# Fitting an antibody to a basic site on a DUF2325 protein

A surface that mixes lysine, arginine and histidine with exposed leucine and methionine poses a double problem: a binder must cover the nonpolar side chains without burying unpaired charges. Here that surface belongs to a DUF2325 domain-containing protein from Desulfovibrio, and the binder is an antibody Fv.

Target sequence: MSITLIGGIDRLKQDYIKTAKKRGVELKCILHDTPDFKARIGSPDAVVIFTKQISHEARRKALEHAKSQNIQVHMLHSCSVSSLWKCIQGR

Starting antibody: VH: EVKLLESGPGLVQPSQTLSLTCTVSGFSVTDYEVSWVRQPPGKGLEWIAAIDIDGDKEYNSALKSRLSINRDTSKSQVFLKMNSLQTEDTAIYFCTRQEPQGGFGYWGPGTMVTVSS VL: DIQMTQSPPSLSASLGDKVTITCQASQDVIVLLAWYQQKPGKAPRQLIRYADRLELGTPSRFSGSGSGRDFSFSISNVASEDIASYYCLQFDDPLTFGAGTKLEIK

Co-folded model of the target and the binder:
């Protein structure tokens, strides 16, 4: 199972990855908008967006890509490791 | 089963402070955001305030100066306070749970608040 | 704040009609729009999320479309149980309901 996480706090990146590994989830973190943003999202099983930590343009790119690829989206207002873990567990 | 239940004073006078309580069961307020939405009689829905799983708060900008949202996680309760009540604050007040997939999936039955002299 | 302009404020329809309600956002909200049904004396019920995704249990005669700023909601083959008020909600930043549309049967 693969998830692309969009947004979040730079210093928590490894904690996000460790949380996902404990649940057997392959996590790719994209913490910033980049020129290849949509290509880097890829074709995961789900996209998780930390809404407080990304620009509206990045949110648009992520939502457009997920819709075009029929990928499930979860939007979380909290950027905590706990909120990510609960999202992964509740899928 | 997920439930939300509002309680409040019913009748209050202008200039007083409204205090509402939302008691939830079947989920934790540390797992889901809770919002307050109001509806004046015969009128539409208006989002008022939210408290997220980390306790961060968000308010309707037009009402923000009069609002305070808080929670007691051990009692499974979310509280709304509104200062300086006016007659146009007369409404049914709902608490509702925000879903991670978007929108409001669970609502309380609402509590009527009448602001009248 | 994002303003939602919902039209019309009221509708009168015959059984079997198709009706359409619109919402226009003052800013681009992508597809972050939901539609609600509220029957008299009841809490609202979410019918559609992400502009066009029917919630589980929503009859297929309900539909939604749109993105960006312009959104539509339709009921085909209107039935008596559809007598209600309908609201759009943008949930992009932070949350704003449309003013509502009251559907009546003539």
């Amino acid at each position: 199972m693969s998830i692309t996480l969009i947004g979040g706090i730079d210093r928590l990146k490894q904690d996000y990855i460790k949380t996902a590994k404990k649940r057997g989830v392959e996590l790719k973190c994209i913490l910033h908008d980049t020129p290849d943003f949509k290509a880097r999202i890829g074709s995961p099983d789900a996209v998780v967006i930390f809404t407080k930590q990304i620009s509206h343009e990045a949110r648009r790119k992520a939502l457009e890509h997920a819709k075009s690829q029929n990928i499930q989206v979860h939007m979380l207002h909290s950027c905590s490791v706990s909120s990510l873990w609960k999202c992964i567990q509740g899928r | 089963e997920v439930k939300l239940l509002e309680s409040g004073p019913g009748l209050v006078q202008p200039s007083q402070t409204l205090s509402l309580t939302c008691t939830v069961s079947g989920f934790s307020v540390t797992d889901y955001e809770v919002s307050w939405v109001r509806q004046p009689p015969g009128k539409g829905l208006e989002w008022i305030a939210a408290i997220d799983i980390d306790g961060d708060k968000e308010y309707n900008s037009a009402l923000k100066s009069r609002l305070s949202i808080n929670r007691d996680t051990s009692k499974s309760q979310v509280f709304l306070k509104m200062n300086s009540l006016q007659t146009e604050d007369t409404a049914i007040y709902f608490c509702t749970r925000q879903e991670p997939q978007g929108g409001f999936g669970y609502w309380g039955p609402g509590t009527m608040v009448t602001v009248s002299s | 704040d994002i303003q939602m302009t919902q039209s019309p404020p009221s509708l009168s329809a015959s059984l079997g009609d198709k009706v359409t309600i619109t919402c226009q956002a003052s800013q681009d909200v992508i597809v972050l729009l939901a539609w609600y049904q509220q029957k008299p004396g009841k809490a609202p019920r979410q019918l559609i999320r992400y502009a066009d995704r029917l919630e589980l249990g929503t009859p297929s005669r309900f539909s939604g479309s749109g993105s960006g700023r312009d959104f539509s909601f339709s009921i085909s083959n209107v039935a008596s149980e559809d007598i209600a008020s309908y609201y759009c909600l943008q949930f992009d930043d932070p949350l704003t309901f449309g003013a509502g549309t009251k559907l009546e049967i003539k």

Antibody residues are marked HC (heavy chain) or LC (light chain) and numbered sequentially along each chain; unmarked residues are the target's. All structures are predictions, and every effect comes from comparing modelled interfaces rather than from measurement. Each round alters the parent sequence, the best design so far, which stays unchanged unless replacements are explicitly kept.

## Round 1

HC Asp31 to Ser alters a CDR-H1 residue salt-bridged to target Lys86, while HC Phe104 to Leu alters a CDR-H3 residue without stable target contact. Predicted affinity rises, and both replacements are kept. HC Ser31 only grazes Lys86, HC Leu104 stays clear, and HC Gln101 leaves His74. These contacts do not explain the gain.

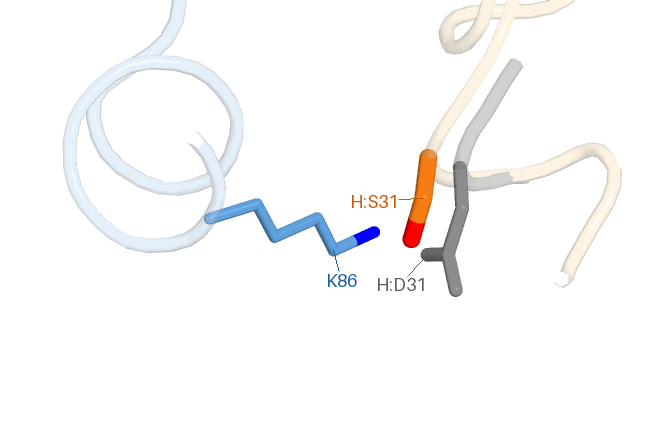
HC Asp31 to Ser near Lys86, with the old side chain gray, the new one orange and target residues blue. Only one of the repeated predictions is pictured each time, with dashes for its possible hydrogen bonds; some don't hold up in repeat predictions, and the text doesn't count them.

## Round 2

LC Leu95 to Phe enlarges a CDR-L3 residue that makes no lasting target contact. Predicted binding is essentially unchanged. Although HC Glu33 now rests against His77, the new ring finds no partner, which probably explains the indifference.

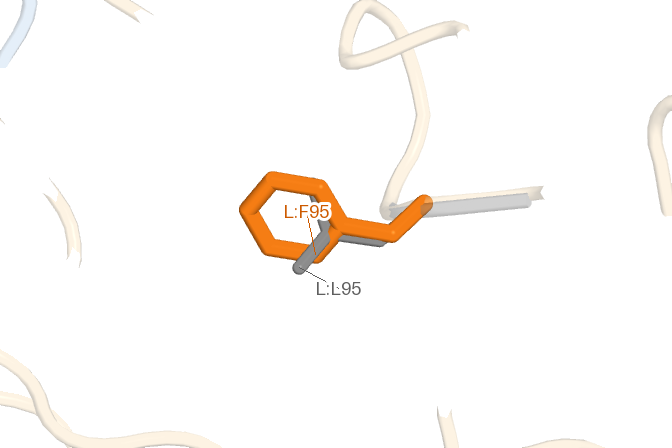
LC Leu95 to Phe, with no target residue near enough to show.

## Round 3

LC Asp28 to Tyr accompanies LC Arg53 to Ser. The aspartate, in CDR-L1, lies against His56 and pairs with Arg60; the arginine, in CDR-L2, brushes Lys67. Predicted affinity falls sharply. No reliable complex emerges, perhaps because the Arg60 salt bridge is lost, though either replacement could be responsible.

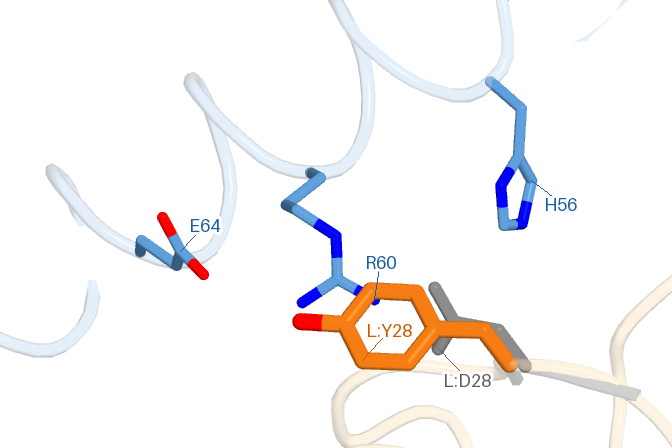
LC Asp28 to Tyr, overlaid on the parent's pose beside His56, Arg60 and Glu64.

## Round 4

HC Pro100 to Ile changes a CDR-H3 residue whose backbone hydrogen-bonds to that of Met75. The replacement is predicted to impair binding. Isoleucine retains the bond and meets His74, while LC Phe91 loses contact with Met75. Proline's ring may hold the loop in a shape that suits this target strand.

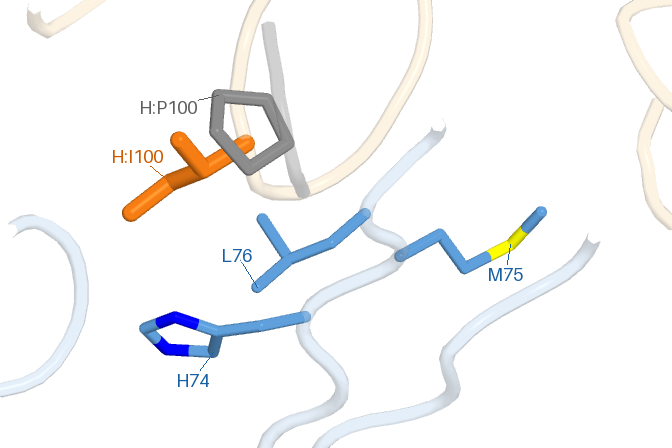
HC Pro100 to Ile alongside His74, Met75 and Leu76.

## Round 5

LC Arg49 to Ala shortens a framework residue with no persistent target contact. The change is computed to be neutral. LC Phe91 again leaves Met75, suggesting that neither this contact nor the arginine is essential.

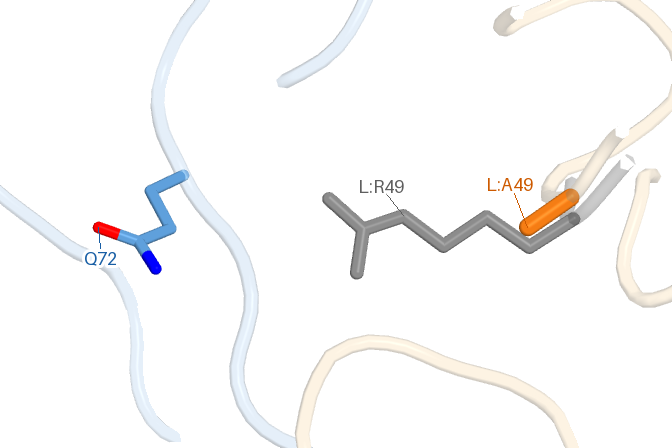
LC Arg49 to Ala near Gln72.

## Round 6

LC Arg49 to Asp revisits that framework position, and LC Asp52 to Ser replaces the CDR-L2 salt-bridge partner of Lys67. Predicted binding is much weaker, with no dependable pose. Losing the bridge is a plausible cause, but tolerance of alanine at LC position 49 need not extend to an acid.

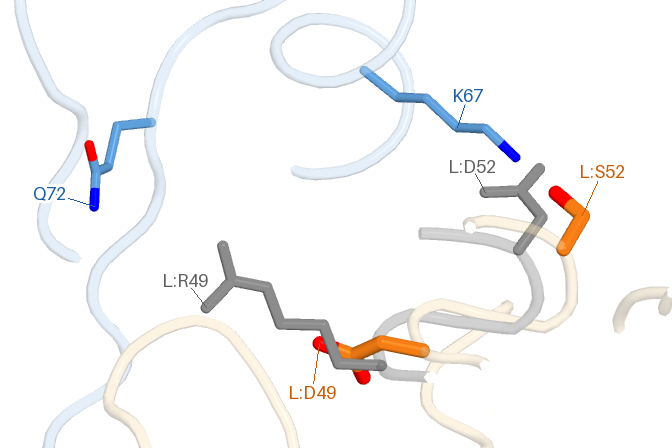
LC Asp52 to Ser and LC Arg49 to Asp, with Lys67 and Gln72.

## Round 7

HC Thr30 to Ile, in CDR-H1 beside Lys86, is combined with LC Leu32 to Ile, in CDR-L1 against Leu63 and Met75. The pair is expected to hurt binding greatly, and the antibody cannot be placed with confidence. Branching nearer the backbone may spoil the leucine's hydrophobic fit, although the HC replacement could also contribute.

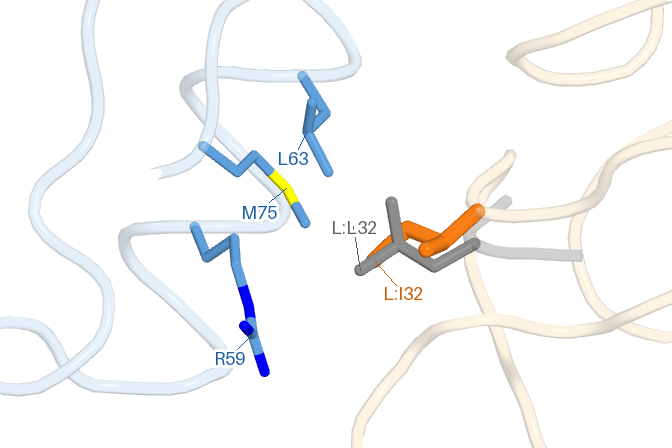
LC Leu32 to Ile among Arg59, Leu63 and Met75.

## Round 8

HC Ser31 to Gly and, in CDR-H2, HC Asp52 to Tyr replace residues that skim Lys86 and His77, respectively. Predicted affinity holds about level. Tyrosine settles against His77 while HC Glu33 loses its hydrogen bond there, so the two effects may cancel.

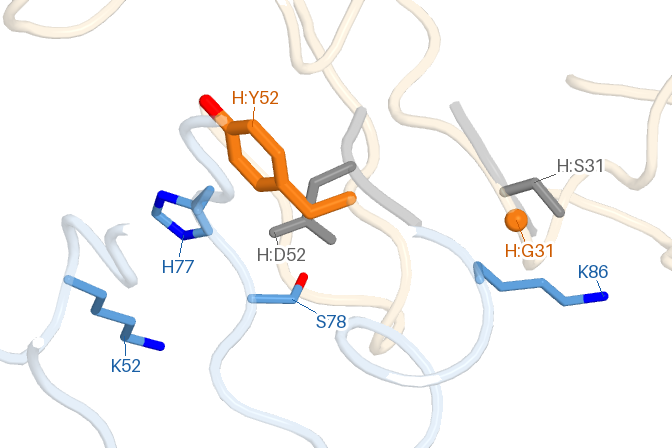
HC Asp52 to Tyr and HC Ser31 to Gly, with Lys52, His77, Ser78 and Lys86.

## Round 9

LC Asp28 to Thr changes the partner of His56 and Arg60, and LC Leu32 to Val changes that of Leu63 and Met75. The combination is computed to be highly unfavorable, leaving no trustworthy pose. Threonine lacks the charge and valine the reach of the original residues; either deficit could matter.

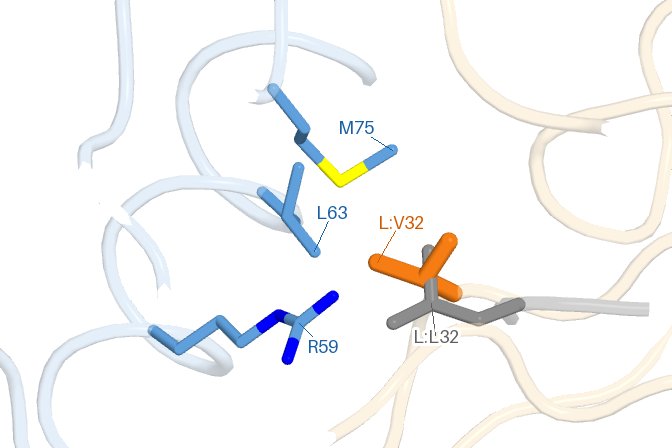
LC Leu32 to Val facing Arg59, Leu63 and Met75.

## Round 10

HC Asp54 to Phe replaces a CDR-H2 residue hydrogen-bonded to Ser78. Predicted affinity falls steeply. The contacts are uncertain, but a bulky ring with no hydrogen-bonding group probably suits this serine-rich target loop poorly.

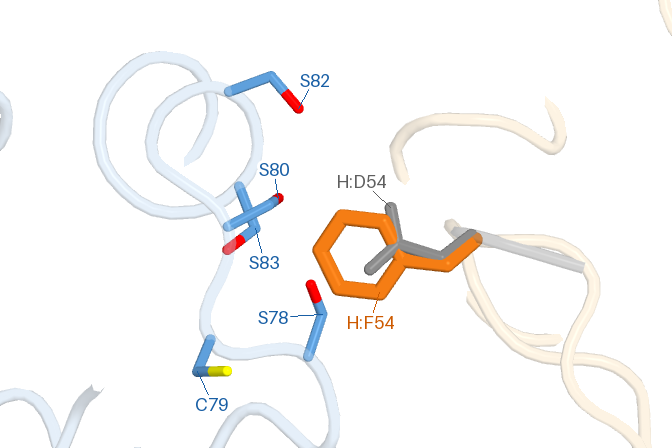
HC Asp54 to Phe, overlaid on the parent's pose near Ser78, Cys79, Ser80, Ser82 and Ser83.

## Round 11

HC Asp54 to Leu gives the same partner of Ser78 an aliphatic side chain. Predicted binding is again far weaker, without a convincing complex. Because leucine is closer to aspartate in size, lost polarity explains both results better than bulk alone.

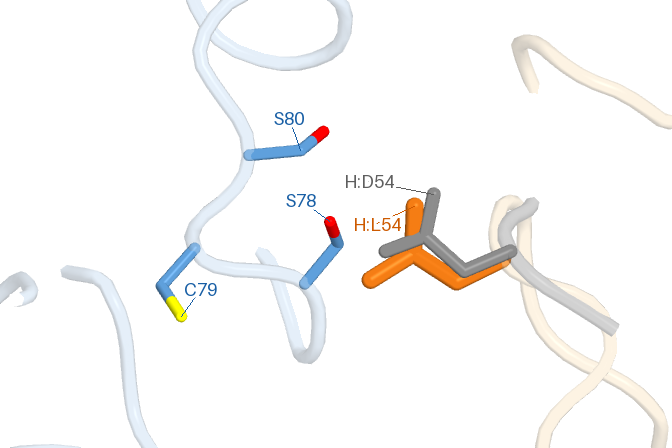
HC Asp54 to Leu, overlaid on the parent's pose near Ser78, Cys79 and Ser80.

## Round 12

LC Val31 to Ile extends a CDR-L1 residue in marginal contact with Lys67. The replacement is predicted to improve binding and joins the parent sequence. Its own contact remains marginal, but HC Pro100 now meets Arg91. The benefit may be indirect, perhaps through loop packing.

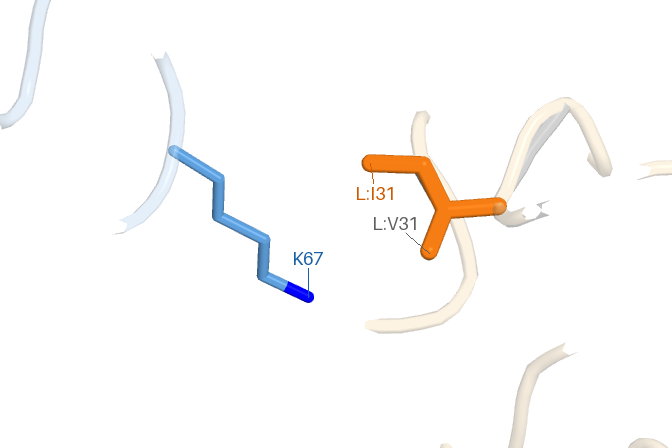
LC Val31 to Ile beside Lys67.

## Round 13

HC Ser31 to Asp restores the starting residue near Lys86. LC Asp92 to Pro replaces a CDR-L3 residue that hydrogen-bonds to His56 and holds Arg59 through a salt bridge and a backbone hydrogen bond. Predicted affinity falls. HC Asp31 pairs with Lys86, LC Pro92 contacts Thr51 and Met75, LC Asp28 hydrogen-bonds to His56, and HC Pro100 leaves Arg91. The lost CDR-L3 polar bonds probably outweigh the gains, though neither replacement is tested alone.

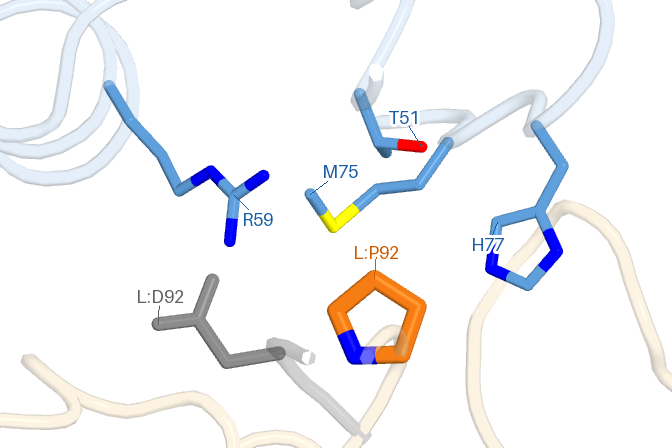
LC Asp92 to Pro with Thr51, Arg59, Met75 and His77, the parent overlaid on the new pose.

## Round 14

LC Leu32 to Asp changes the residue lying against Leu63 and Met75. This is predicted to impair binding severely, and no credible pose results. A carboxylate would likely shed water here while giving up leucine's nonpolar packing.

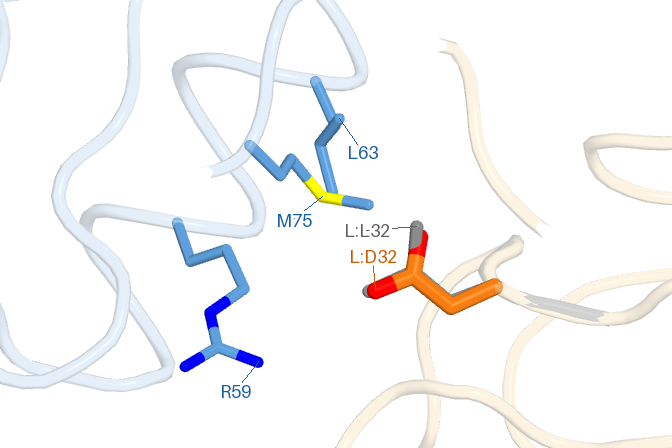
LC Leu32 to Asp, overlaid on the parent's pose by Arg59, Leu63 and Met75.

## Round 15

HC Pro100 to Val alters the partner of Met75 and Arg91, while LC Ile30 to Tyr alters a CDR-L1 residue nestled among His56, Arg59, Arg60 and Leu63. Predicted binding is far weaker, and the arrangement is unresolved. Tyrosine may crowd the target helix, adding to any cost of losing proline.

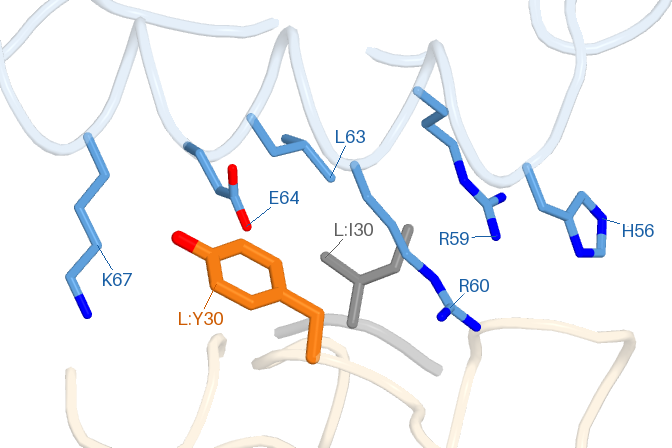
LC Ile30 to Tyr amid His56, Arg59, Arg60 and Leu63.

## Round 16

HC Pro100 to Ile, at the contact with Met75 and Arg91, now accompanies LC Tyr50 to Glu, where CDR-L2 lightly meets Lys67, Val73 and Met75. The pair is computed to be strongly unfavorable and yields no reliable structure. The isoleucine alone costs less in an earlier parent, so charge near the hydrophobic strand may add a penalty.

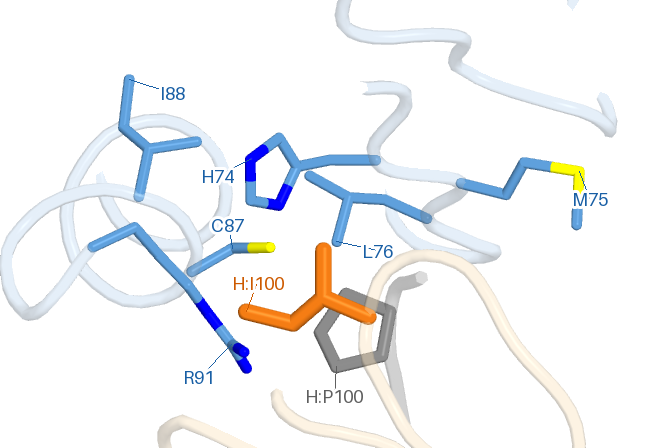
HC Pro100 to Ile, overlaid on the parent's pose near His74, Met75, Leu76 and Arg91.

## Round 17

HC Thr30 to Asp changes a residue now only grazing Lys86, and HC Asp56 to Glu lengthens a CDR-H2 residue without stable target contact. Predicted binding is stronger, and both are kept. HC Asp30 forms a salt bridge and a backbone hydrogen bond with Lys86, while HC Glu56 remains unengaged. Ser78 gains a hydrogen bond from HC Asp52 and packing from HC Asp54, and HC Pro100 leaves Arg91. The added polar bonds plausibly help, but the credit cannot be divided between the replacements.

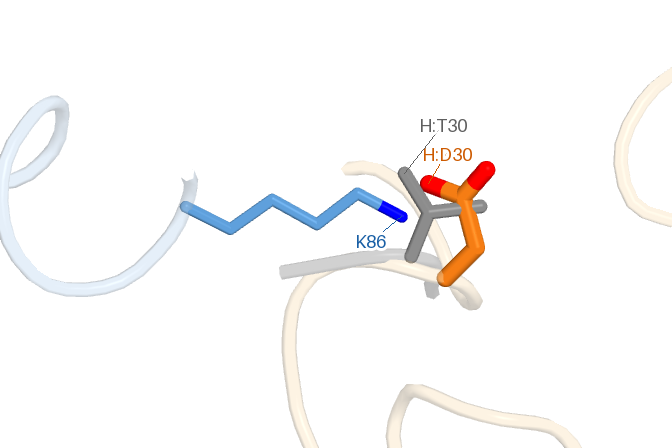
HC Thr30 to Asp beside Lys86.

## What the target asks of a binder

The best design combines HC Thr30 to Asp, HC Asp31 to Ser, HC Asp56 to Glu, HC Phe104 to Leu and LC Val31 to Ile. Its predicted binding is much stronger than the starting antibody's, and its interface is modelled with moderate confidence.

Final antibody: VH: EVKLLESGPGLVQPSQTLSLTCTVSGFSVDSYEVSWVRQPPGKGLEWIAAIDIDGEKEYNSALKSRLSINRDTSKSQVFLKMNSLQTEDTAIYFCTRQEPQGGLGYWGPGTMVTVSS VL: DIQMTQSPPSLSASLGDKVTITCQASQDVIILLAWYQQKPGKAPRQLIRYADRLELGTPSRFSGSGSGRDFSFSISNVASEDIASYYCLQFDDPLTFGAGTKLEIK

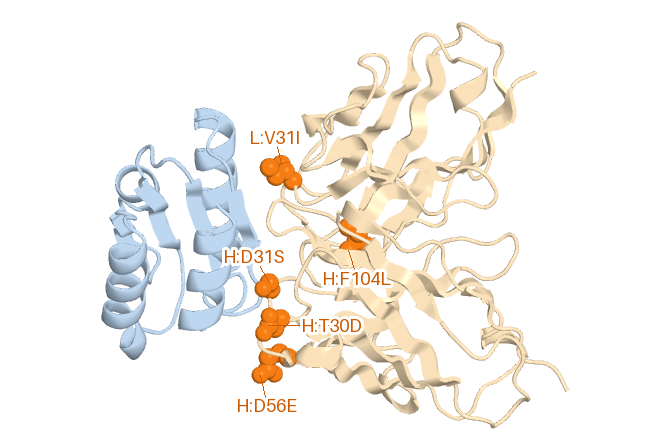
The final complex, with the target pale blue, the antibody pale orange and side chains that differ from the start as orange spheres.

The predictions favor acids placed opposite particular bases: LC Asp28 at Arg60, LC Asp92 at Arg59, LC Asp52 at Lys67, HC Asp30 at Lys86 and the untested HC Glu58 at Lys52. They also favor polar HC Asp54 at Ser78 and Ser80, aliphatic LC Ile30 and LC Leu32 over the patch formed by Leu63 and Met75, and HC Pro100 along the target strand.

Single replacements argue against hydrophobic residues at HC position 54, an acid at LC position 32 and isoleucine in place of HC Pro100. Paired replacements caution, less decisively, against removing the LC acids or reshaping LC Ile30, LC Leu32 and LC Tyr50. Even on this basic target, negative charge is expected to suit positions with a polar partner, while the hydrophobic patch calls for a close nonpolar fit.